The target is a calcium-binding protein from Streptosporangiaceae.

Target sequence: MNLSISRRNGVRALATGALLVISAATAAAPAQAQAQMFTNVTAISGKLSVNAGDVGDNITINVDGNSLVVRNFNDTITAGSFTCTNVDVRTVRCDSAGITSILVNSKGGADTVANNTGLQSRVFLGPGVDVFTGGSARDFVNGDGSSDRILGRGGSDIIIGDAGASDLADGGTGTDFCNAETETSCEGDA

Starting minibinder sequence: QHHPTSSERILSRVLRRSARLQRKLERRYRREPSPAYLASIEGLAAARALVRRSLREGEGKDETLREAARVLFDVADDLPDVAGDVFDALFGSD

Co-folded model of the target and the binder:
């Protein structure tokens, strides 16, 4: 390929190909770097992903027939995949077909997150004084920073308070592992 | 007559159950080779080595559990069909 004829060539090949790809790529990833004040929800590749912003959120995840319903009572929520639709500015509904687990990143702010489904979850609460409440599901919860209250309720849960001075972990029913400053109903707690 | 801590019990369970997962991935890779299966097999082998070292040395068990869980969840993300096996390795079967 002798594209490099020794001339002041325009940037035809590079500009056209690279710019189009770069422009398409930047438009295709708006939900990844959320320093914004809204929650983005996707349901793809077997996973419901809930990515909140850095404000205090109040997030619930529920089942309604063949749908997973995600609400944020304290902030705007948006559907981020074709499998999801905004019901209103606080509510996203996703097709539950093929979804077997939940991921929640609540990030900064004092957040409240409830998994009211039978789906197992991964929950990363981030900095801030946070509350997590599980349902009957197996939940892996990392409190990250600050003092958090993590209530596993049913199912076998793994609760890691991580950093923070006064994390509380209540495993609930089931066989639970907890690593927090205050632990209740956890397997292996003394 | 060993009395394992909670961390030792979970890490031992992860080690046992991830061996089954590793064999499953290896069988699937032989049938339909792909970069995703290979990467998951290699990541899982590394996590299992970390768990085995932590159990042998008696150090860093909580940090090891966090890292092993991260690797296991990466496997579930890359290979959704085995997400149930990943959660079973961490939590045990219900």
């Amino acid at each position: 390929m002798n594209l490099s004829i020794s001339r002041r060539n325009g940037v035809r090949a590079l500009a056209t190909g690279a710019l189009l790809v770069i422009s398409a790529a930047t438009a295709a990833a708006p939900a990844q770097a959320q320093a914004q004040m809204f929650t983005n929800v996707t349901a793809i590749s077997g996973k419901l992903s809930v990515n909140a912003g850095d404000v205090g959120d109040n997030i619930t995840i529920n089942v309604d027939g063949n749908s997973l319903v995600v609400r944020n009572f304290n902030d705007t929520i948006t559907a981020g995949s074709f499998t999801c639709t905004n019901v209103d500015v606080r509510t996203v509904r996703c097709d539950s077909a093929g979804i077997t687990s939940i991921l929640v990143n609540s990030k900064g702010g004092a957040d409240t997150v409830a998994n009211n489904t039978g789906l197992q979850s991964r929950v990363f609460l981030g900095p801030g004084v946070d509350v997590f409440t599980g349902g009957s599901a197996r939940d892996f919860v990392n409190g990250d920073g600050s003092s958090d209250r993590i209530l596993g309720r049913g199912g076998s849960d793994i609760i890691i308070g991580d950093a923070g001075a006064s994390d509380l972990a209540d495993g609930g029913t089931g066989t639970d592992f907890c690593n927090a400053e205050t632990e209740t109903s956890c397997e292996g707690d003394a | 007559q060993h009395h394992p801590t909670s961390s030792e019990r979970i890490l031992s369970r992860v080690l046992r159950r991830s061996a089954r997962l590793q064999r499953k991935l290896e069988r699937r890779y032989r049938r339909e080779p792909s970069p995703a299966y290979l990467a998951s097999i290699e990541g899982l082998a590394a996590a299992r080595a970390l768990v085995r070292r932590s159990l042998r040395e008696g150090e860093g068990k909580d940090e090891t559990l966090r890292e092993a869980a991260r690797v296991l969840f990466d496997v579930a993300d890359d290979l959704p069909d085995v997400a149930g096996d990943v959660f079973d390795a961490l939590f045990g079967s219900d």

Every structure and every change in binding described here is a computed prediction, not a measurement.

## Variant 1: D94W

D94W leaves predicted binding about the same. The binder's last residue sits in a loop, where the aspartate only grazes target R138 and S156. The pose shifts, but even tryptophan does no more than brush S156, so the larger side chain seems to find little to grip. The start remains the running best.

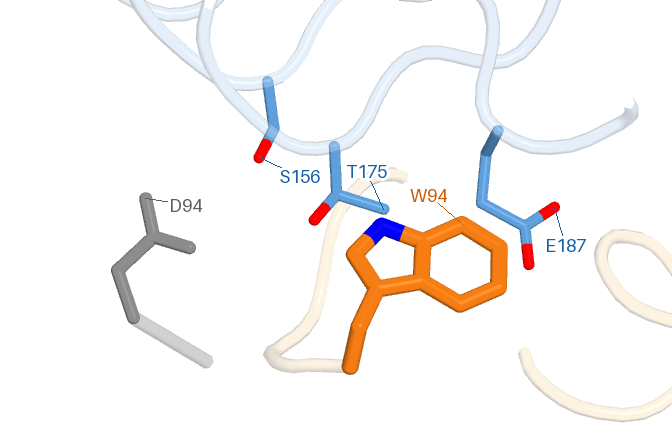
D94W near target S156, T175 and E187, with the old binder laid onto the new pose; in the close-ups, old side chains are gray, new ones orange and target residues blue. Each close-up shows one of several predicted models, with close polar atoms joined by dashes; the description keeps to bonds found in a majority of the models.

## Variant 2: R66Y+D77Q

R66Y+D77Q is roughly level with the running best by the score and is not kept. Both edits remove salt bridges from binder helix 3: R66 paired with target D162, and D77 with target K47 and R122. The binder takes a different pose, with Y66 against target R122 and F140, and Q77 just reaching target T175. The new aromatic packing may offset the lost charge pairs.

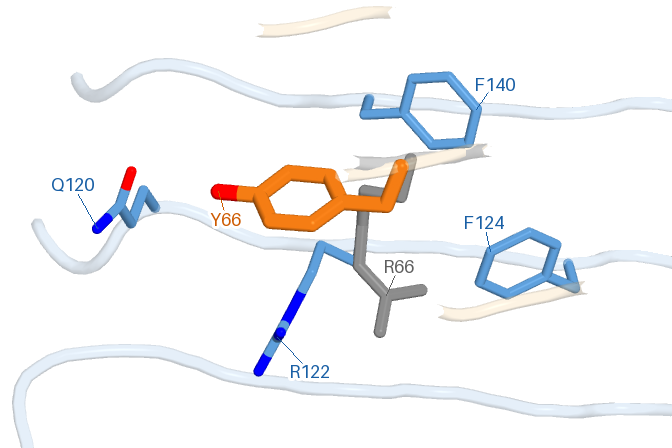
R66Y with target Q120, R122, F124 and F140, the old binder laid onto the new pose.

## Variant 3: F73D

With F73D, predicted binding is far weaker. F73, on binder helix 3, lies against target R122 and F140, both on strands, and with aspartate there no reliable complex emerges. A carboxylate could in principle pair with the arginine, but this spot appears to need a ring's broad nonpolar surface.

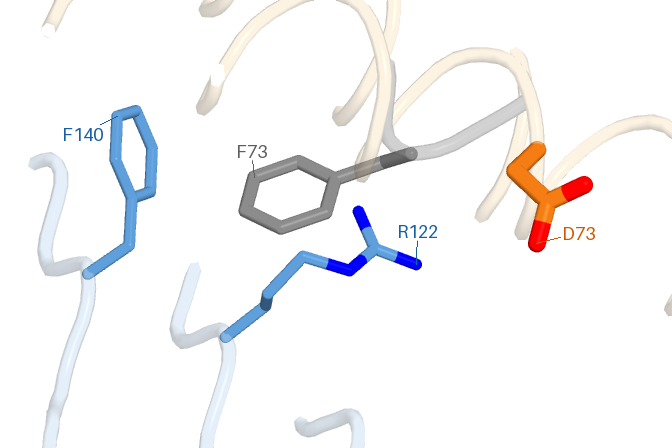
F73D beside target R122 and F140.

## Variant 4: F87H

F87H is far inferior by the score. On binder helix 4, F87 covers the target's strand residues S101, Q120 and S121. Although these are polar, the smaller, more polar histidine ring yields no dependable pose. Covering this surface probably matters more than offering it hydrogen bonds.

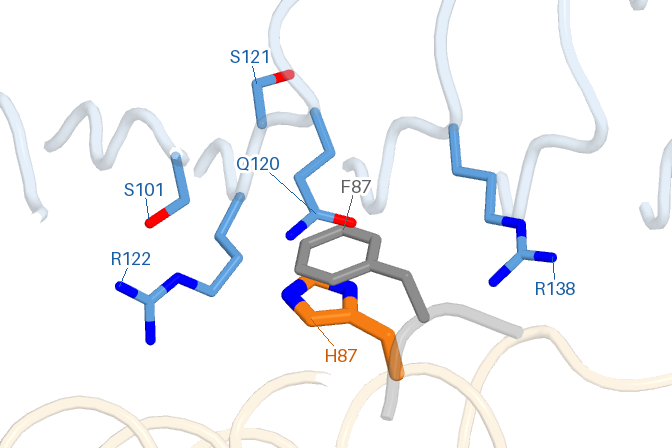
F87H with target S101, Q120, S121, R122 and R138.

## Variant 5: F91H

F91H makes predicted binding much weaker. F91, a turn further along binder helix 4, nestles between two stretches of the target, R138 to F140 and S156 to I158. The variant cannot be placed with confidence. Histidine is costlier to take out of water and is likely a poor partner for target F140 and I158.

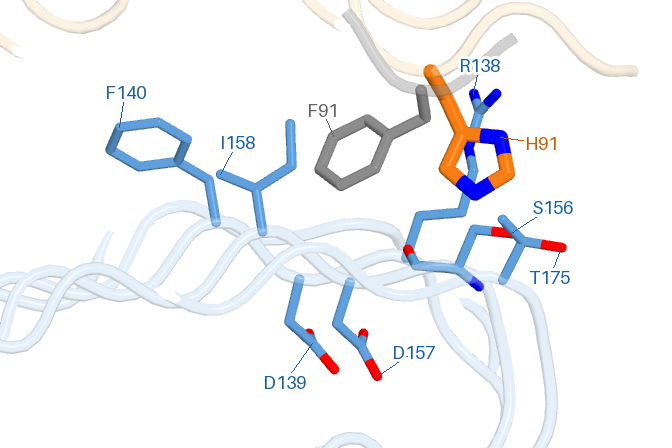
F91H laid onto the earlier pose, among target R138, D139, F140, S156, D157, I158 and T175.

## Variant 6: L65R

By the score, L65R is far inferior to the running best. The leucine on binder helix 3 rests on target F177, and the arginine variant has no well-defined pose. Presumably a long, charged side chain is hard to accommodate at this hydrophobic contact.

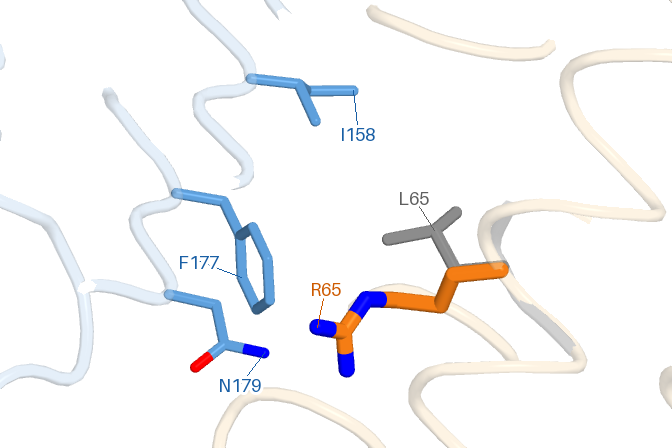
L65R superposed on the earlier pose, near target I158, F177 and N179.

## Variant 7: S6T+D77G

For S6T+D77G, predicted binding is far weaker. S6 on binder helix 1 touched target F177, while binder D77 made the salt bridges to target K47 and R122. Glycine gives up that charge and tends to destabilize helices, which makes it the likelier cause. With no trustworthy pose and two simultaneous edits, however, this variant cannot settle the matter.

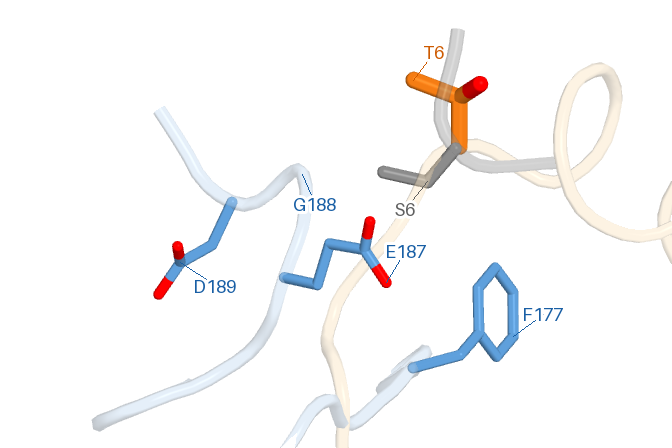
S6T laid onto the earlier pose, with target F177, E187, G188 and D189.

## Variant 8: F87T+D88W

The pair F87T+D88W is also far inferior by the score. Binder helix 4 loses both the ring over target S101, Q120 and S121 and the salt bridge from D88 to target R138, and no convincing pose remains. Either loss could be responsible, as could the bulk of the tryptophan.

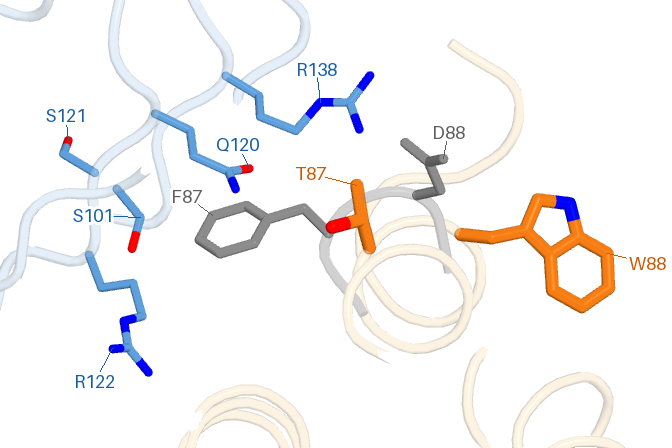
F87T+D88W with target S101, Q120, S121, R122 and R138.

## Variant 9: A69V+F73A

A69V+F73A gives much weaker predicted binding. Binder A69 and F73, a turn apart on helix 3, both met target F140, with F73 also on target R122. The new pose is too uncertain to read. Losing the ring is a plausible cause, in line with F73D, though the branched valine may also crowd the site.

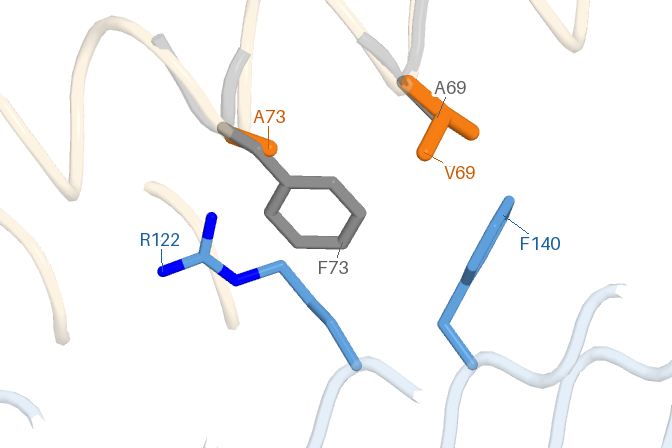
A69V+F73A superposed on the earlier pose, beside target R122 and F140.

## Variant 10: F91Q

Predicted binding is far weaker with F91Q. A flexible amide replaces the ring that sat among target R138, F140, I158 and their neighbours, and the binder finds no reliable placement. Together with F91H, this suggests that the site wants a hydrophobic side chain despite the charged residues around it.

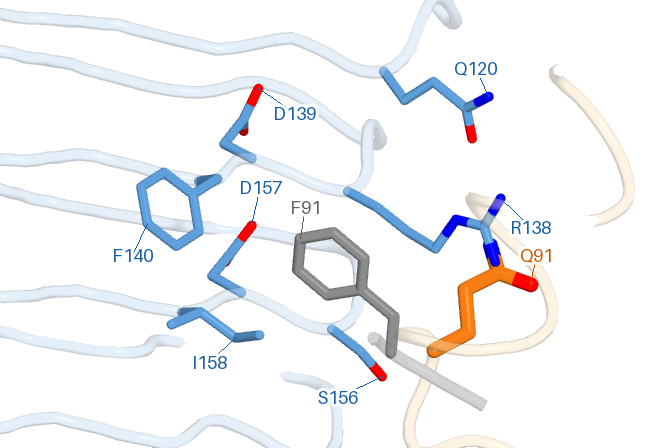
F91Q laid onto the earlier pose, with target Q120, R138, D139, F140, S156, D157 and I158.

## Variant 11: I10S+D62S

I10S+D62S leaves predicted binding essentially unchanged, so the start is still the running best. Binder I10 lay against target F177, whereas S10 hardly reaches it, and binder S6 loses its contact with that ring as the pose shifts. On helix 3, S62 keeps the hydrogen bond that D62 made to target N179 and also packs against it. Both edits may be mild, or one may compensate for the other.

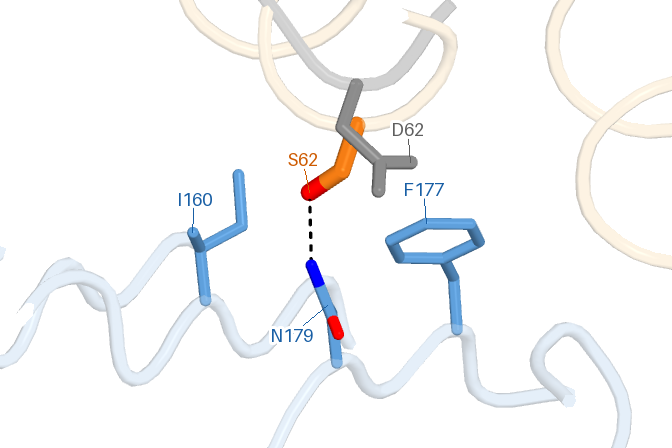
D62S near target I160, F177 and N179.

## Variant 12: S6T

S6T alone is about equal to the running best by the score and is not carried forward. Threonine stays on target F177, touches the target's loop residues G188 and D189, and hydrogen-bonds to their backbone. Elsewhere, binder G92 loses its backbone hydrogen bond to target R138. Since S6T is tolerated, the large loss in variant 7 probably comes from D77G.

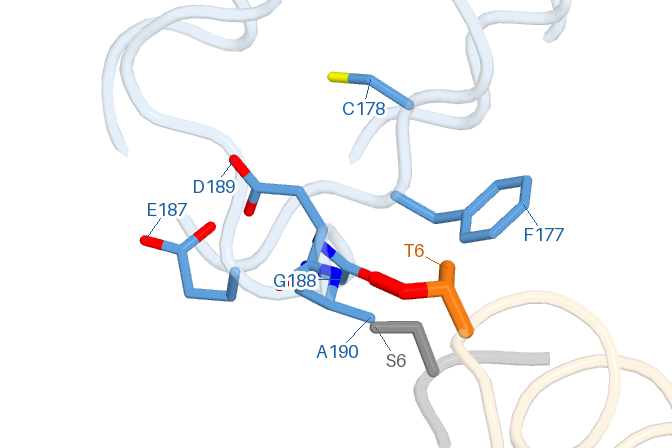
S6T with target F177, C178, E187, G188, D189 and A190.

## Variant 13: F87W

With F87W, predicted binding is stronger, and this variant becomes the running best. Tryptophan lies on target S101, Q120 and S121 just as phenylalanine did, and over on helix 1, binder S7 gains a contact with target F177. The broader ring probably covers the strands more fully, which would fit the poor showing of the variants with smaller, more polar histidine or threonine here.

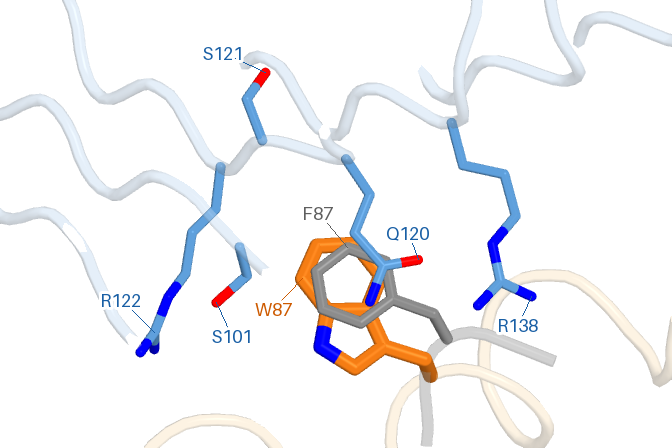
F87W against target S101, Q120, S121, R122 and R138.

## Variant 14: S6M+R66K

Added to F87W, S6M+R66K is superior by the score, and both edits are kept. In the preceding running best, binder S6 touched target F177 and G188 and hydrogen-bonded to the backbone of G188 and D189. M6 instead lies along target F177 and E187 and bonds to D189 through its own backbone.

Binder K66 retains the salt bridge to target D162 and packs against it, giving up the arginine's contact with target N142. Binder L65 also loses touch with target I160. Methionine's longer nonpolar chain may suit the target's F177 ring, but the gain cannot be assigned to either edit alone.

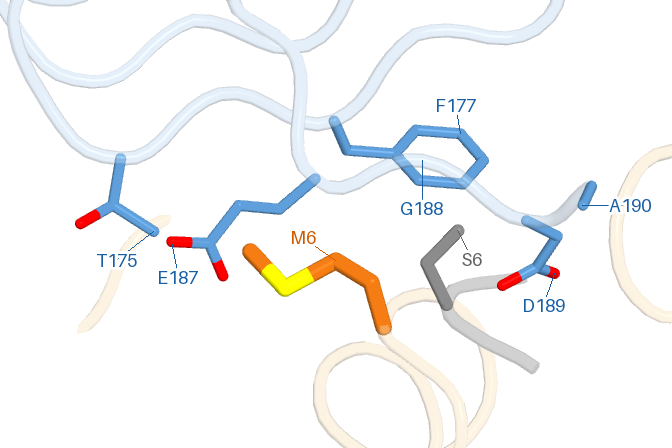
S6M with target T175, F177, E187, G188, D189 and A190.

## Variant 15: D74E+W87F

D74E+W87F is inferior by the score, and neither edit is kept. Binder position 74, on helix 3, makes no lasting target contact with either side chain. F87 still covers target S101, Q120 and S121, but lacks the contact with target R122 that W87 makes in the running best.

As the pose shifts, binder K66 reaches target I160, while binder S7 leaves target F177 and binder G92 loses its hydrogen bond to target R138. Given variant 13, the smaller ring is the likely cause, though D74E may contribute.

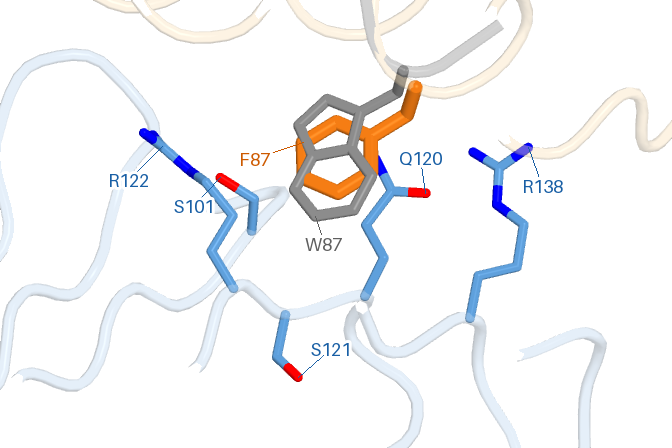
W87F beside target S101, Q120, S121, R122 and R138.

## Variant 16: D62I

D62I makes predicted binding far stronger and joins the running best. The aspartate on binder helix 3 hydrogen-bonded to target N179, but also sat close to the like charge of target D189. Isoleucine packs against target F177 and N179, and binder K66 gains a contact with target I160. Serine also removed the charge in variant 11 with no net gain, albeit alongside I10S in an earlier design. The benefit therefore probably reflects new hydrophobic packing as well as relief of repulsion.

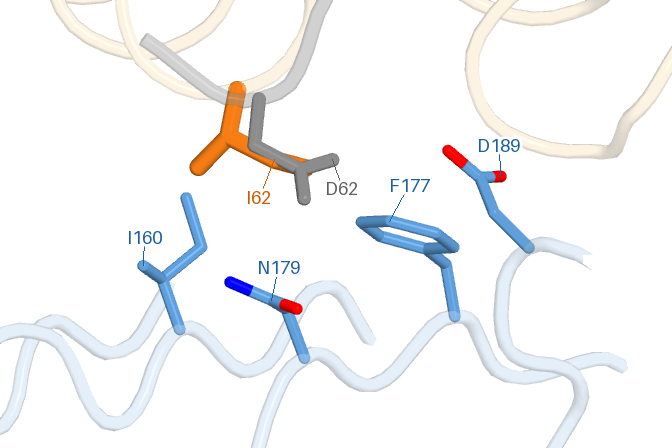
D62I with target I160, F177, N179 and D189.

## The final design

The overall best is variant 16, which carries S6M+D62I+R66K+F87W. It is far superior to the start by the score, and its interface is predicted with confidence.

Final sequence: QHHPTMSERILSRVLRRSARLQRKLERRYRREPSPAYLASIEGLAAARALVRRSLREGEGKIETLKEAARVLFDVADDLPDVAGDVWDALFGSD

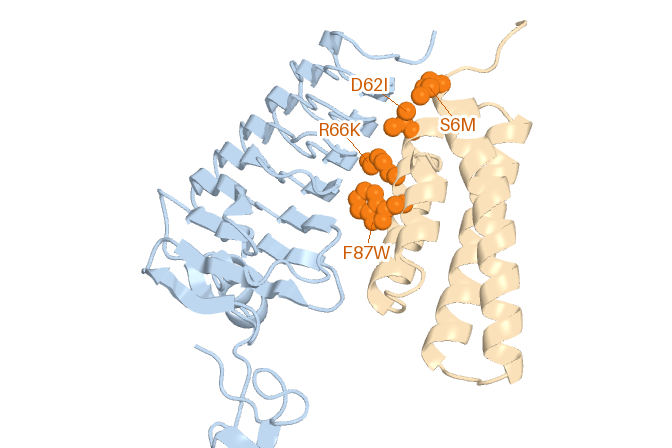
The whole final complex, with the target in pale blue, the binder in pale orange and the side chains that differ from the start as orange spheres.

## What this target wants

The predictions favor a binder that lays aromatic rings across the target's strands: F73 on target R122 and F140, F91 by target F140 and I158, and a ring at 87, preferably tryptophan, over target S101, Q120 and S121. They also favor nonpolar side chains around target F177. The evidence is clearest for binder I62 and L65, since M6 arrives only as part of a pair and I10 can be replaced in another pair with little net effect.

Salt bridges border this packing in the final model, joining binder R9, K66, D77 and D88 to target E187, D162, K47/R122 and R138, respectively, although none is tested in isolation.

The predictions argue against small or polar residues at binder positions 73, 87 and 91, arginine at 65, and probably glycine at 77. At binder position 62, they favor hydrophobic contact over an acid near target D189, even at the cost of a hydrogen bond.